A glutamine on a helix of the target, a DUF3168 domain-containing protein from Planococcus, sat where the two chains of an antibody Fv met. Heavy-chain CDR-H2 hydrogen-bonded to its amide, while light-chain CDR-L3 rested against it.

Target sequence: MKEVEHLTTNLIPTVELQKAVYQKLSAHYTTYDLRPPNAQFPYILIGEDVTVDNLTKGDKRTTHNLTIHTFSQSTKSLESKTMNHLVKESLLNDLELSGFYVDLNKLSMMMTTKEEETDGAIHHGIIQFDITIREK

Starting Fv: VH: QVQLVQSGAEVKKPGSSVKVSCKASGGTLNDNPTSWVRQAPGQGLEWMGRIDSVYGIANYAQKFQGRVTITADKSTSTAYMELSSLRSEDTAVYYCARPPNLRTPSGGWSESTVWGQGTAVTVSS VL: DIQMTQSPSSLSASVGDRVTITCRASQSVSYGLSWYQQKPGKAPKLLIYAAAFLASGVPSRFSGSGSGTDFTLTITSLQPEDFATYYCQQRWSYTGTFGQGTKVEIK

Modelled complex:
């Protein structure tokens, strides 16, 4: 164990996870962590991160239930389904965080709701992941 | 409609730097990344890099790593691209692109990338 | 960076023809593929996003298909205003690389 490494590795788990998720999802679609009043369809919203620490046996490990929202406005559901698929593939593959290992990464839930509007239905996808990360 | 307005054409010497601006007109800089793309005369589109205004994270194409710096000023709704150590092969039109930040709640905007008008940069001795 | 290869580099066609342009990625990009039209002296214009969805205001004679590594742009009845260069761009990674372009010429 090298003293210099301890001086350079004080990263916040929830912050680094959100950064990595944003970097991946913003390649595909407009992505927000806070919805602006006039967000344009289609877009992705990074939702809640429900976090539990696991400090047993000296490991600094956290488990995150992360919710991702997708929004599209269309008369058909194909765009919403395509968005949800991209979110799923993007986050389940090659998710890397500075200073952390990703020990577990799985889809825990995926659903879509819709609300009829004059200009077409608003499709709202909800995709949840269970992600366990551990300090390097 | 949101427009991206870029700074004017520039003529530069080899070894110097250029900084191109890209200002959102009719809207504001939103949370989404601004991308920079160039096109040399008679050539195709070449992606250079991007920046987000949320975390301030810039990503660069491998080819430009170390020579390009992309920044954003949210207060002025302006993104910047600076390319250093210019060479004659850097002669190109430089474009910025980003999504509009205006929502049409009842109108179905599909994803649409807004492009700036382009900035011609000529590098000659 | 993910490499994008378009085919053909150029083509000649008549008004009314069906035109097909292909784009191949060096690794899977899922549905993260956009198509752009560019006319001389102008910035590119988005035609297709997420492999198959028409951008606002794009005529229905344009269509896109494919997923993974192989994608196709089709113009079902070429019009005079369609003479342009067409580019694919992968929108899977944040280093959004472009294909080299396909020039569509009349006759």
């Amino acid at each position: 164990m090298k003293e210099v490494e301890h001086l350079t590795t004080n990263l916040i788990p929830t912050v680094e996870l959100q950064k990595a998720v944003y970097q991946k999802l913003s390649a595909h679609y407009t992505t927000y962590d806070l919805r602006p009043p006039n967000a344009q369809f289609p877009y992705i919203l990074i939702g809640e991160d429900v976090t539990v620490d696991n400090l047993t046996k000296g490991d600094k490990r956290t488990t995150h239930n992360l919710t991702i929202h997708t929004f599209s406005q269309s008369t058909k559901s194909l765009e919403s389904k395509t968005m949800n698929h991209l979110v799923k593939e993007s986050l389940l593959n090659d998710l890397e965080l500075s200073g952390f290992y990703v020990d577990l990464n799985k889809l825990s839930m995926m659903m879509t709701t819709k609300e009829e509007e004059t200009d077409g239905a608003i499709h709202h996808g909800i995709i949840q992941f269970d992600i366990t990360i551990r300090e390097k | 409609q949101v427009q991206l307005v870029q700074s004017g054409a520039e003529v530069k010497k080899p070894g110097s730097s250029v900084k191109v601006s890209c200002k959102a007109s009719g809207g504001t800089l939103n949370d989404n990344p601004t991308s920079w793309v160039r096109q040399a005369p008679g050539q195709g589109l070449e992606w250079m890099g991007r920046i987000d205004s949320v975390y301030g994270i810039a990503n660069y194409a491998q080819k430009f790593q170390g020579r390009v710096t992309i920044t954003a000023d949210k207060s002025t709704s302006t993104a910047y691209m600076e390319l250093s150590s210019l060479r004659s092969e850097d002669t190109a039109v430089y474009y910025c692109a980003r999504p509009p930040n205006l929502r049409t709640p009842s109108g179905g905007w599909s994803e649409s990338t807004v492009w700036g008008q382009g900035t011609a940069v000529t590098v000659s001795s | 960076d993910i490499q994008m290869t378009q085919s053909p580099s150029s083509l000649s066609a008549s008004v009314g023809d069906r035109v097909t342009i292909t784009c191949r990625a060096s690794q899977s990009v899922s549905y993260g593929l956009s198509w752009y039209q560019q006319k001389p002296g102008k910035a590119p214009k988005l035609l297709i996003y997420a492999a198959a969805f028409l951008a606002s205001g794009v005529p229905s004679r344009f269509s896109g298909s494919g997923s993974g590594t192989d994608f196709t742009l089709t113009i079902t009845s070429l019009q005079p205003e369609d003479f342009a260069t067409y580019y694919c761009q992968q929108r899977w990674s944040y280093t959004g690389t472009f294909g080299q372009g396909t020039k569509v010429e009349i006759k």

All structures and binding effects here were computed, and experiments might show otherwise. Numbering is sequential along each chain, and the starting Fv served as the first running best.

The first step, heavy-chain D52N+Y55R with light-chain F53L, came out far behind in the prediction. In CDR-H2, the aspartate had hydrogen-bonded to target Q23, and the tyrosine to target Q18 while lying against K19 and Y22. Extra positive charge near that lysine may have been unfavorable, but the variant could not be placed reliably.

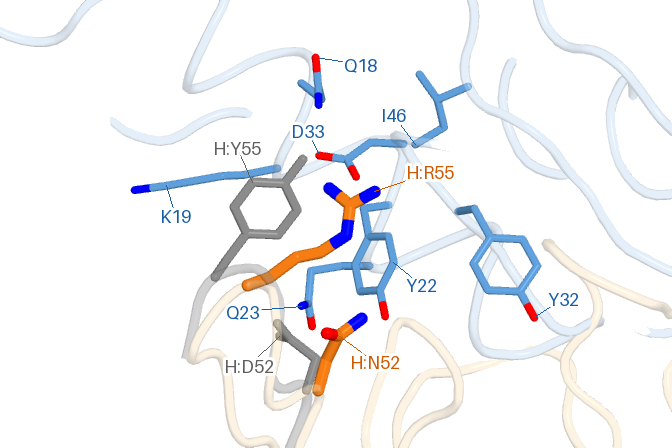
Heavy-chain D52N+Y55R overlaid on the earlier pose, with old side chains gray, new ones orange, and target residues including Q18, K19, Y22 and Q23 blue. These views use one predicted model apiece and draw its polar contacts as dashes; the text follows the consensus of the predictions, so the two can differ.

With heavy-chain S53P and light-chain F53L, predicted affinity decreased. The CDR-H2 proline only grazed target Y22. In CDR-L2, leucine kept the phenylalanine's contacts with target L78 and T82 but missed E79, and nearby light-chain tyrosines lost packing too. Either mutation could have been responsible.

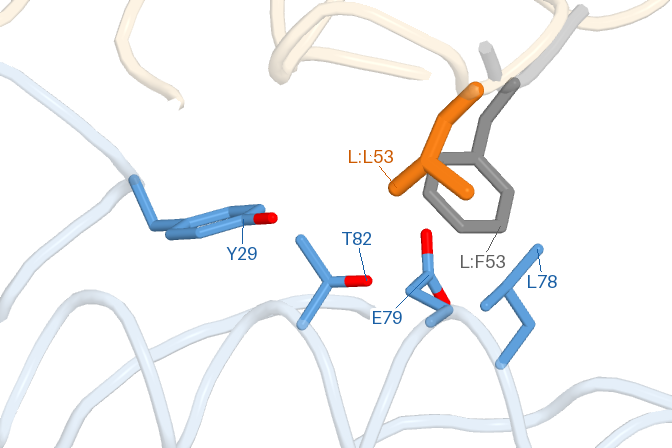
Light-chain F53L with target Y29, L78, E79 and T82.

Heavy-chain P99F+R103T with light-chain F53K was predicted to impair binding severely and gave no dependable pose. The CDR-H3 arginine had lain against target N38 and Q40. Losing it, replacing a loop-stiffening proline, or putting a charge beside hydrophobic target L78 could each have hurt.

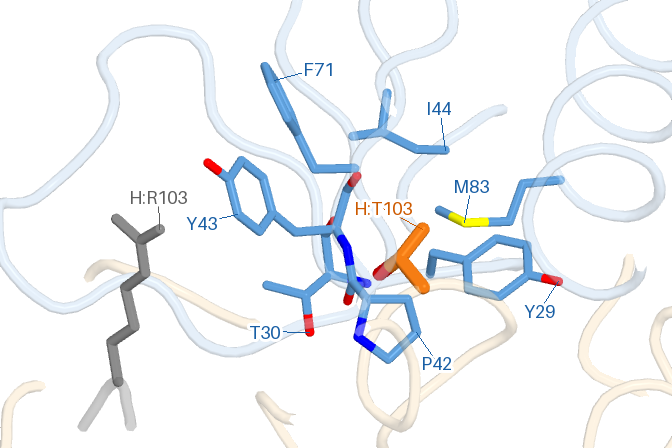
Heavy-chain R103T overlaid on the earlier pose, with target Y29, T30, P42 and Y43.

Heavy-chain R103F+W109S left predicted affinity about level, and the running best stayed. In CDR-H3, phenylalanine met target Y29, E79 and T82 instead of N38 and Q40, while serine gave up the tryptophan's contact with target Q40. Gains and losses may have cancelled.

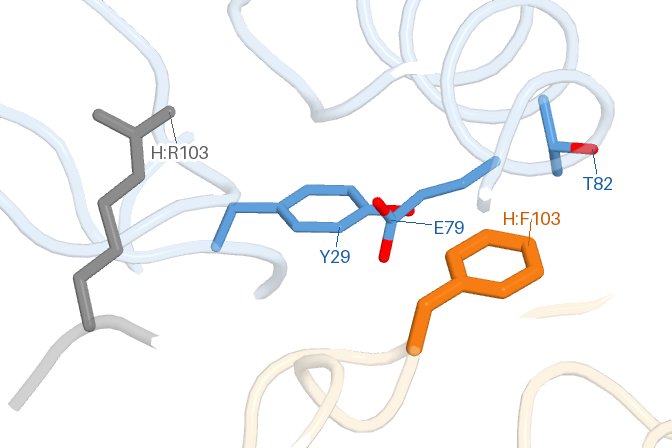
Heavy-chain R103F with target Y29, E79 and T82, the old binder overlaid on the new pose.

The next step, heavy-chain N30S+P33L in CDR-H1, came out ahead in the prediction and became the running best. Neither asparagine nor serine held the target steadily, and leucine merely brushed target Y22 and S26, where proline had rested on S26. Light-chain F53 gained contact with target K76, but the contacts offered no clear explanation.

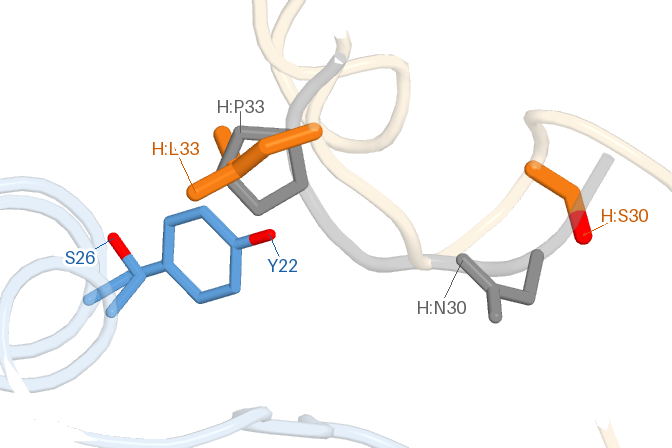
Heavy-chain N30S+P33L with target Y22 and S26.

Light-chain S30G+Y94E sharply decreased predicted affinity. Glycine removed a CDR-L1 hydrogen bond to target E89. The CDR-L3 glutamate still touched target Q23, but a charged group is costlier to shield from water than an aromatic ring, which may have added to the loss.

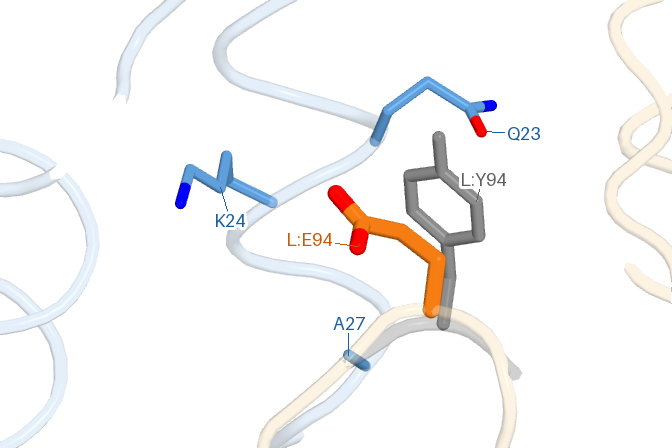
Light-chain Y94E with target Q23, K24 and A27.

Heavy-chain Y55R with light-chain G32I fell far behind in the prediction, and its pose was uncertain. Arginine again replaced the ring beside target K19. The CDR-L1 glycine had scarcely reached target L86, and a branched isoleucine may have crowded that spot or strained the loop.

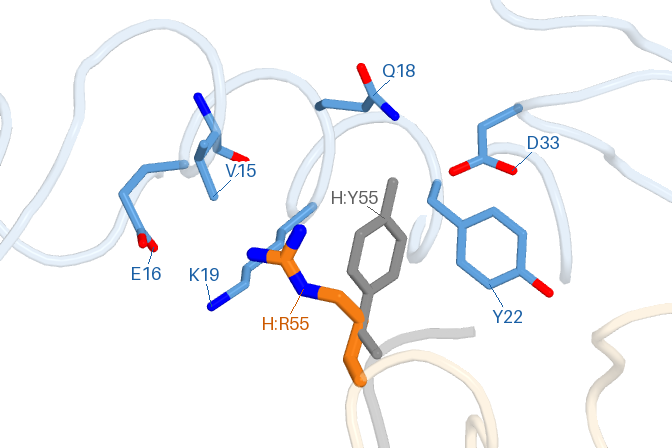
Heavy-chain Y55R overlaid on the earlier pose, with target Q18, K19, Y22 and D33.

Light-chain R91W+W92L, in CDR-L3, was predicted to impair binding. The new tryptophan lay against target A27 and H28 but lacked the arginine's hydrogen bond to the A27 backbone. Leucine retained target E89 and S90 while losing H28 and L86, suggesting that it was too small to span that patch. The pose also shifted.

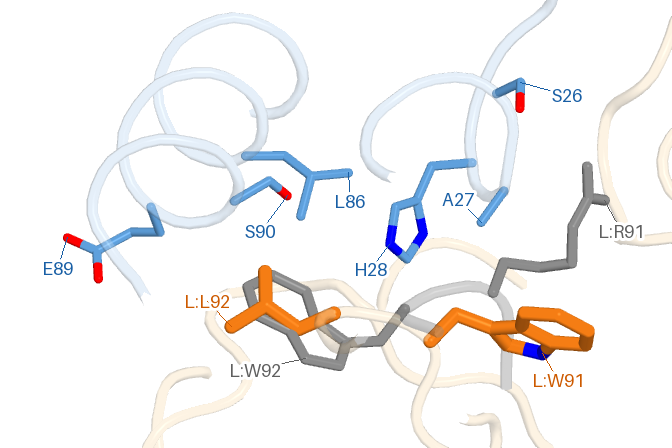
Light-chain R91W+W92L with target A27, H28, L86, E89 and S90.

After heavy-chain R50T+Y55L with light-chain G32L, predicted affinity decreased steeply, and no reliable pose emerged. The CDR-H2 arginine had hydrogen-bonded to target Q23 and S26, probably beyond a threonine's reach, and leucine lacked the hydroxyl that tyrosine had offered target Q18. Added bulk in CDR-L1 may also have mattered.

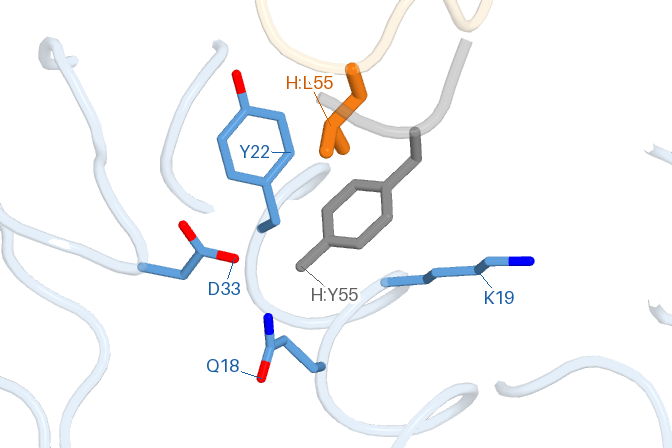
Heavy-chain Y55L with target Q18, K19, Y22 and D33.

Heavy-chain L33T+S110H came out far behind in the prediction. Threonine skimmed target Y22 and S26 much as leucine had. In CDR-H3, however, the serine's hydrogen bonds to target Q40 gave way to a histidine's glancing contact with F41 and P42, plausibly the costlier change.

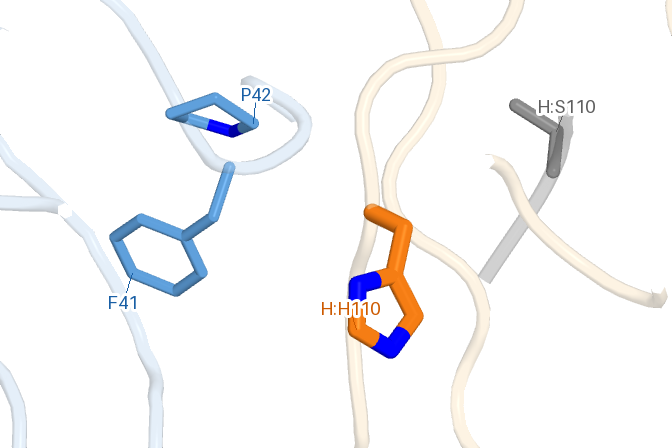
Heavy-chain S110H with target F41 and P42, the old binder overlaid on the new pose.

Heavy-chain W109Y with light-chain G32A+F53L was predicted to improve binding, and all three mutations were carried forward. The CDR-H3 tyrosine kept target F41 and traded Q40 for Q73. Alanine settled against target L86, perhaps filling a small gap with its methyl group, while leucine retained target L78 and E79 but lost K76 and T82. Light-chain F53L had also appeared in two losing steps, a reminder that a combined result cannot be assigned to each member.

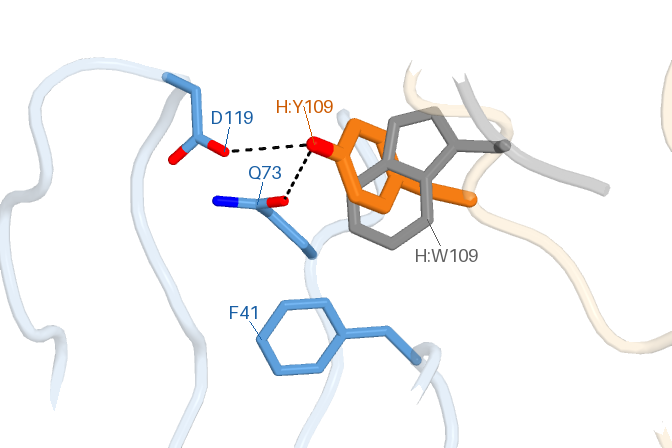
Heavy-chain W109Y with target F41, Q73 and D119, the old binder overlaid on the new pose.

Heavy-chain D52K with light-chain A32G+L53I greatly decreased predicted affinity and left the pose unresolved. Lysine reversed the charge of a residue that had contacted target Y22 and Q23, glycine removed the methyl at target L86, and isoleucine moved a branch point beside target L78. Any of these might have spoiled the fit.

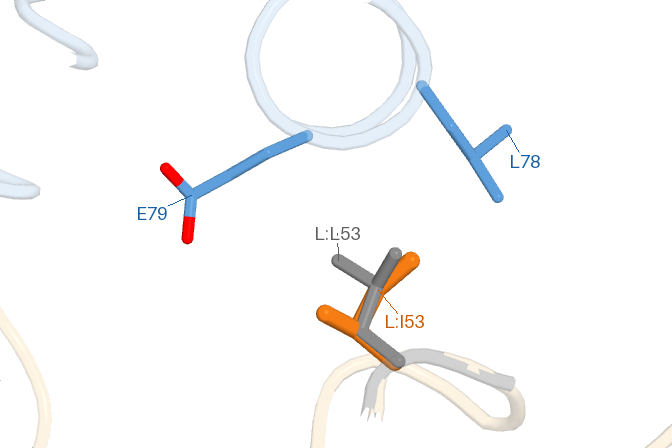
Light-chain L53I overlaid on the earlier pose, with target L78 and E79.

Light-chain Y49Q+W92L was predicted to impair binding severely. The framework tyrosine had hydrogen-bonded to target E79, whereas glutamine bonded to the target H28 backbone in a displaced pose. Leucine again failed to cover target H28 and L86, strengthening the case for a broad ring there, although neither step isolated it.

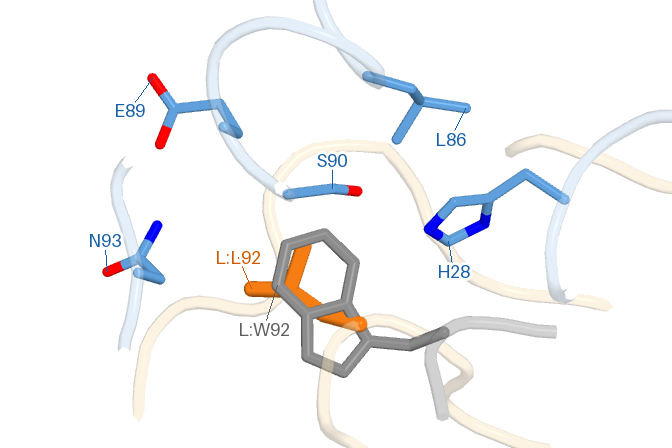
Light-chain W92L with target H28, L86, E89 and S90.

With heavy-chain P99R+E111I, at the two ends of CDR-H3, predicted affinity increased, giving a new running best. Proline had hardly touched target T30, whereas arginine hydrogen-bonded to the backbone of target S26 and Y29 and lay along Y29. Isoleucine kept the glutamate's contact with target P42 and added Y29, so a nonpolar side chain probably suited those rings. CDR-H1 also gained hydrogen bonds to target T30 and Y32, while CDR-H3 gave up contacts with target N38.

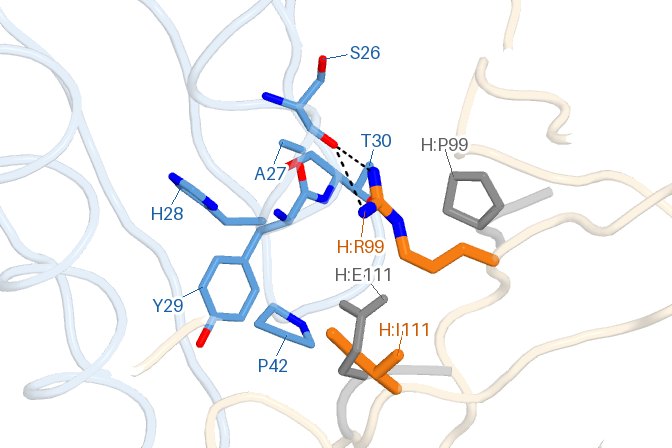
Heavy-chain P99R+E111I with target S26, Y29, T30 and P42.

Heavy-chain L33F with light-chain Y49N+W92P landed far behind in the prediction, without a trustworthy pose. Proline removed the ring that spanned target H28 and L86 and may have bent CDR-L3. Asparagine was probably too short to reach target E79, and phenylalanine added bulk near target S26.

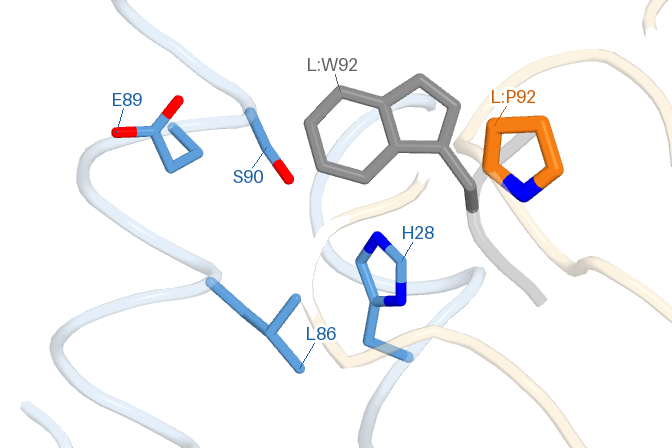
Light-chain W92P with target H28, L86, E89 and S90.

Heavy-chain I57N+G107K brought a large decrease in predicted affinity. The CDR-H2 isoleucine had pressed against target Q23, which polar asparagine only brushed. Lysine made just a faint contact with target Q73 and may have disturbed a CDR-H3 turn that relied on glycine's flexibility.

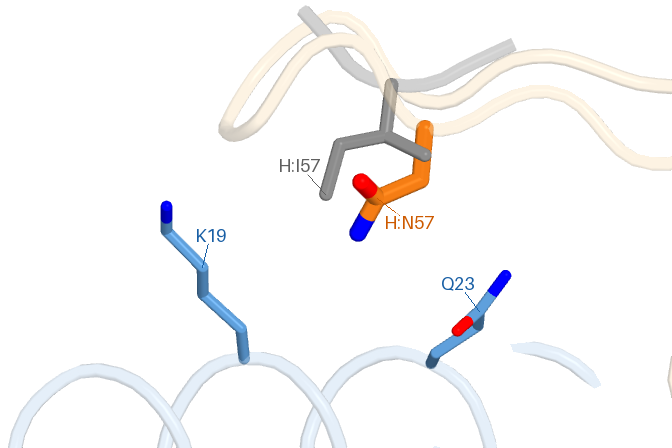
Heavy-chain I57N with target K19 and Q23.

The overall best design carried heavy-chain N30S+P33L+P99R+W109Y+E111I and light-chain G32A+F53L. It came out far ahead of the start in the prediction, with a confidently modelled interface.

Final Fv: VH: QVQLVQSGAEVKKPGSSVKVSCKASGGTLSDNLTSWVRQAPGQGLEWMGRIDSVYGIANYAQKFQGRVTITADKSTSTAYMELSSLRSEDTAVYYCARRPNLRTPSGGYSISTVWGQGTAVTVSS VL: DIQMTQSPSSLSASVGDRVTITCRASQSVSYALSWYQQKPGKAPKLLIYAAALLASGVPSRFSGSGSGTDFTLTITSLQPEDFATYYCQQRWSYTGTFGQGTKVEIK

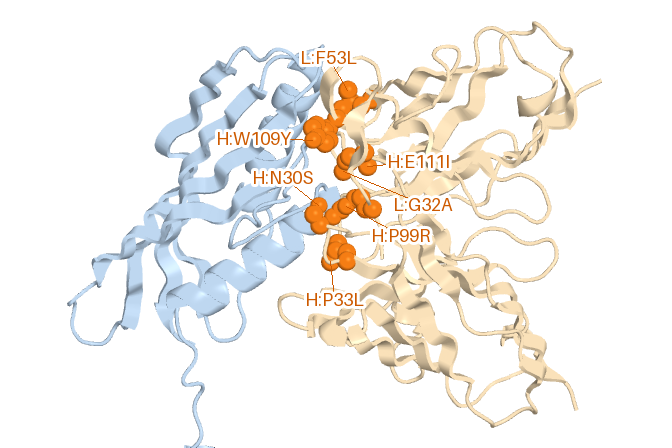
The final complex, with the target pale blue, the binder pale orange, and side chains that differ from the start as orange spheres.

Against target Q18, K19, Y22, Q23 and S26, the predictions favored keeping heavy-chain R50 as a long hydrogen-bond donor, D52 as a small acid, Y55 as a hydroxyl-bearing ring and I57 for nonpolar packing. Around target H28 and the helix from E79 to S90, they favored the broad ring of light-chain W92, hydrogen bonds from light-chain S30, Y49 and R91, and a small alanine at light-chain position 32. In CDR-H3, the preferred combination had heavy-chain R99 donating to the target backbone, nonpolar heavy-chain I111 against target Y29 and P42, and aromatic heavy-chain Y109 against target F41.

They disfavored combinations that put positive charge at heavy-chain 52 or 55, added bulk at light-chain 32, shrank light-chain W92, or made heavy-chain I57 polar or light-chain Y94 acidic. Because every step changed several residues, these preferences remained inferences from groups of mutations.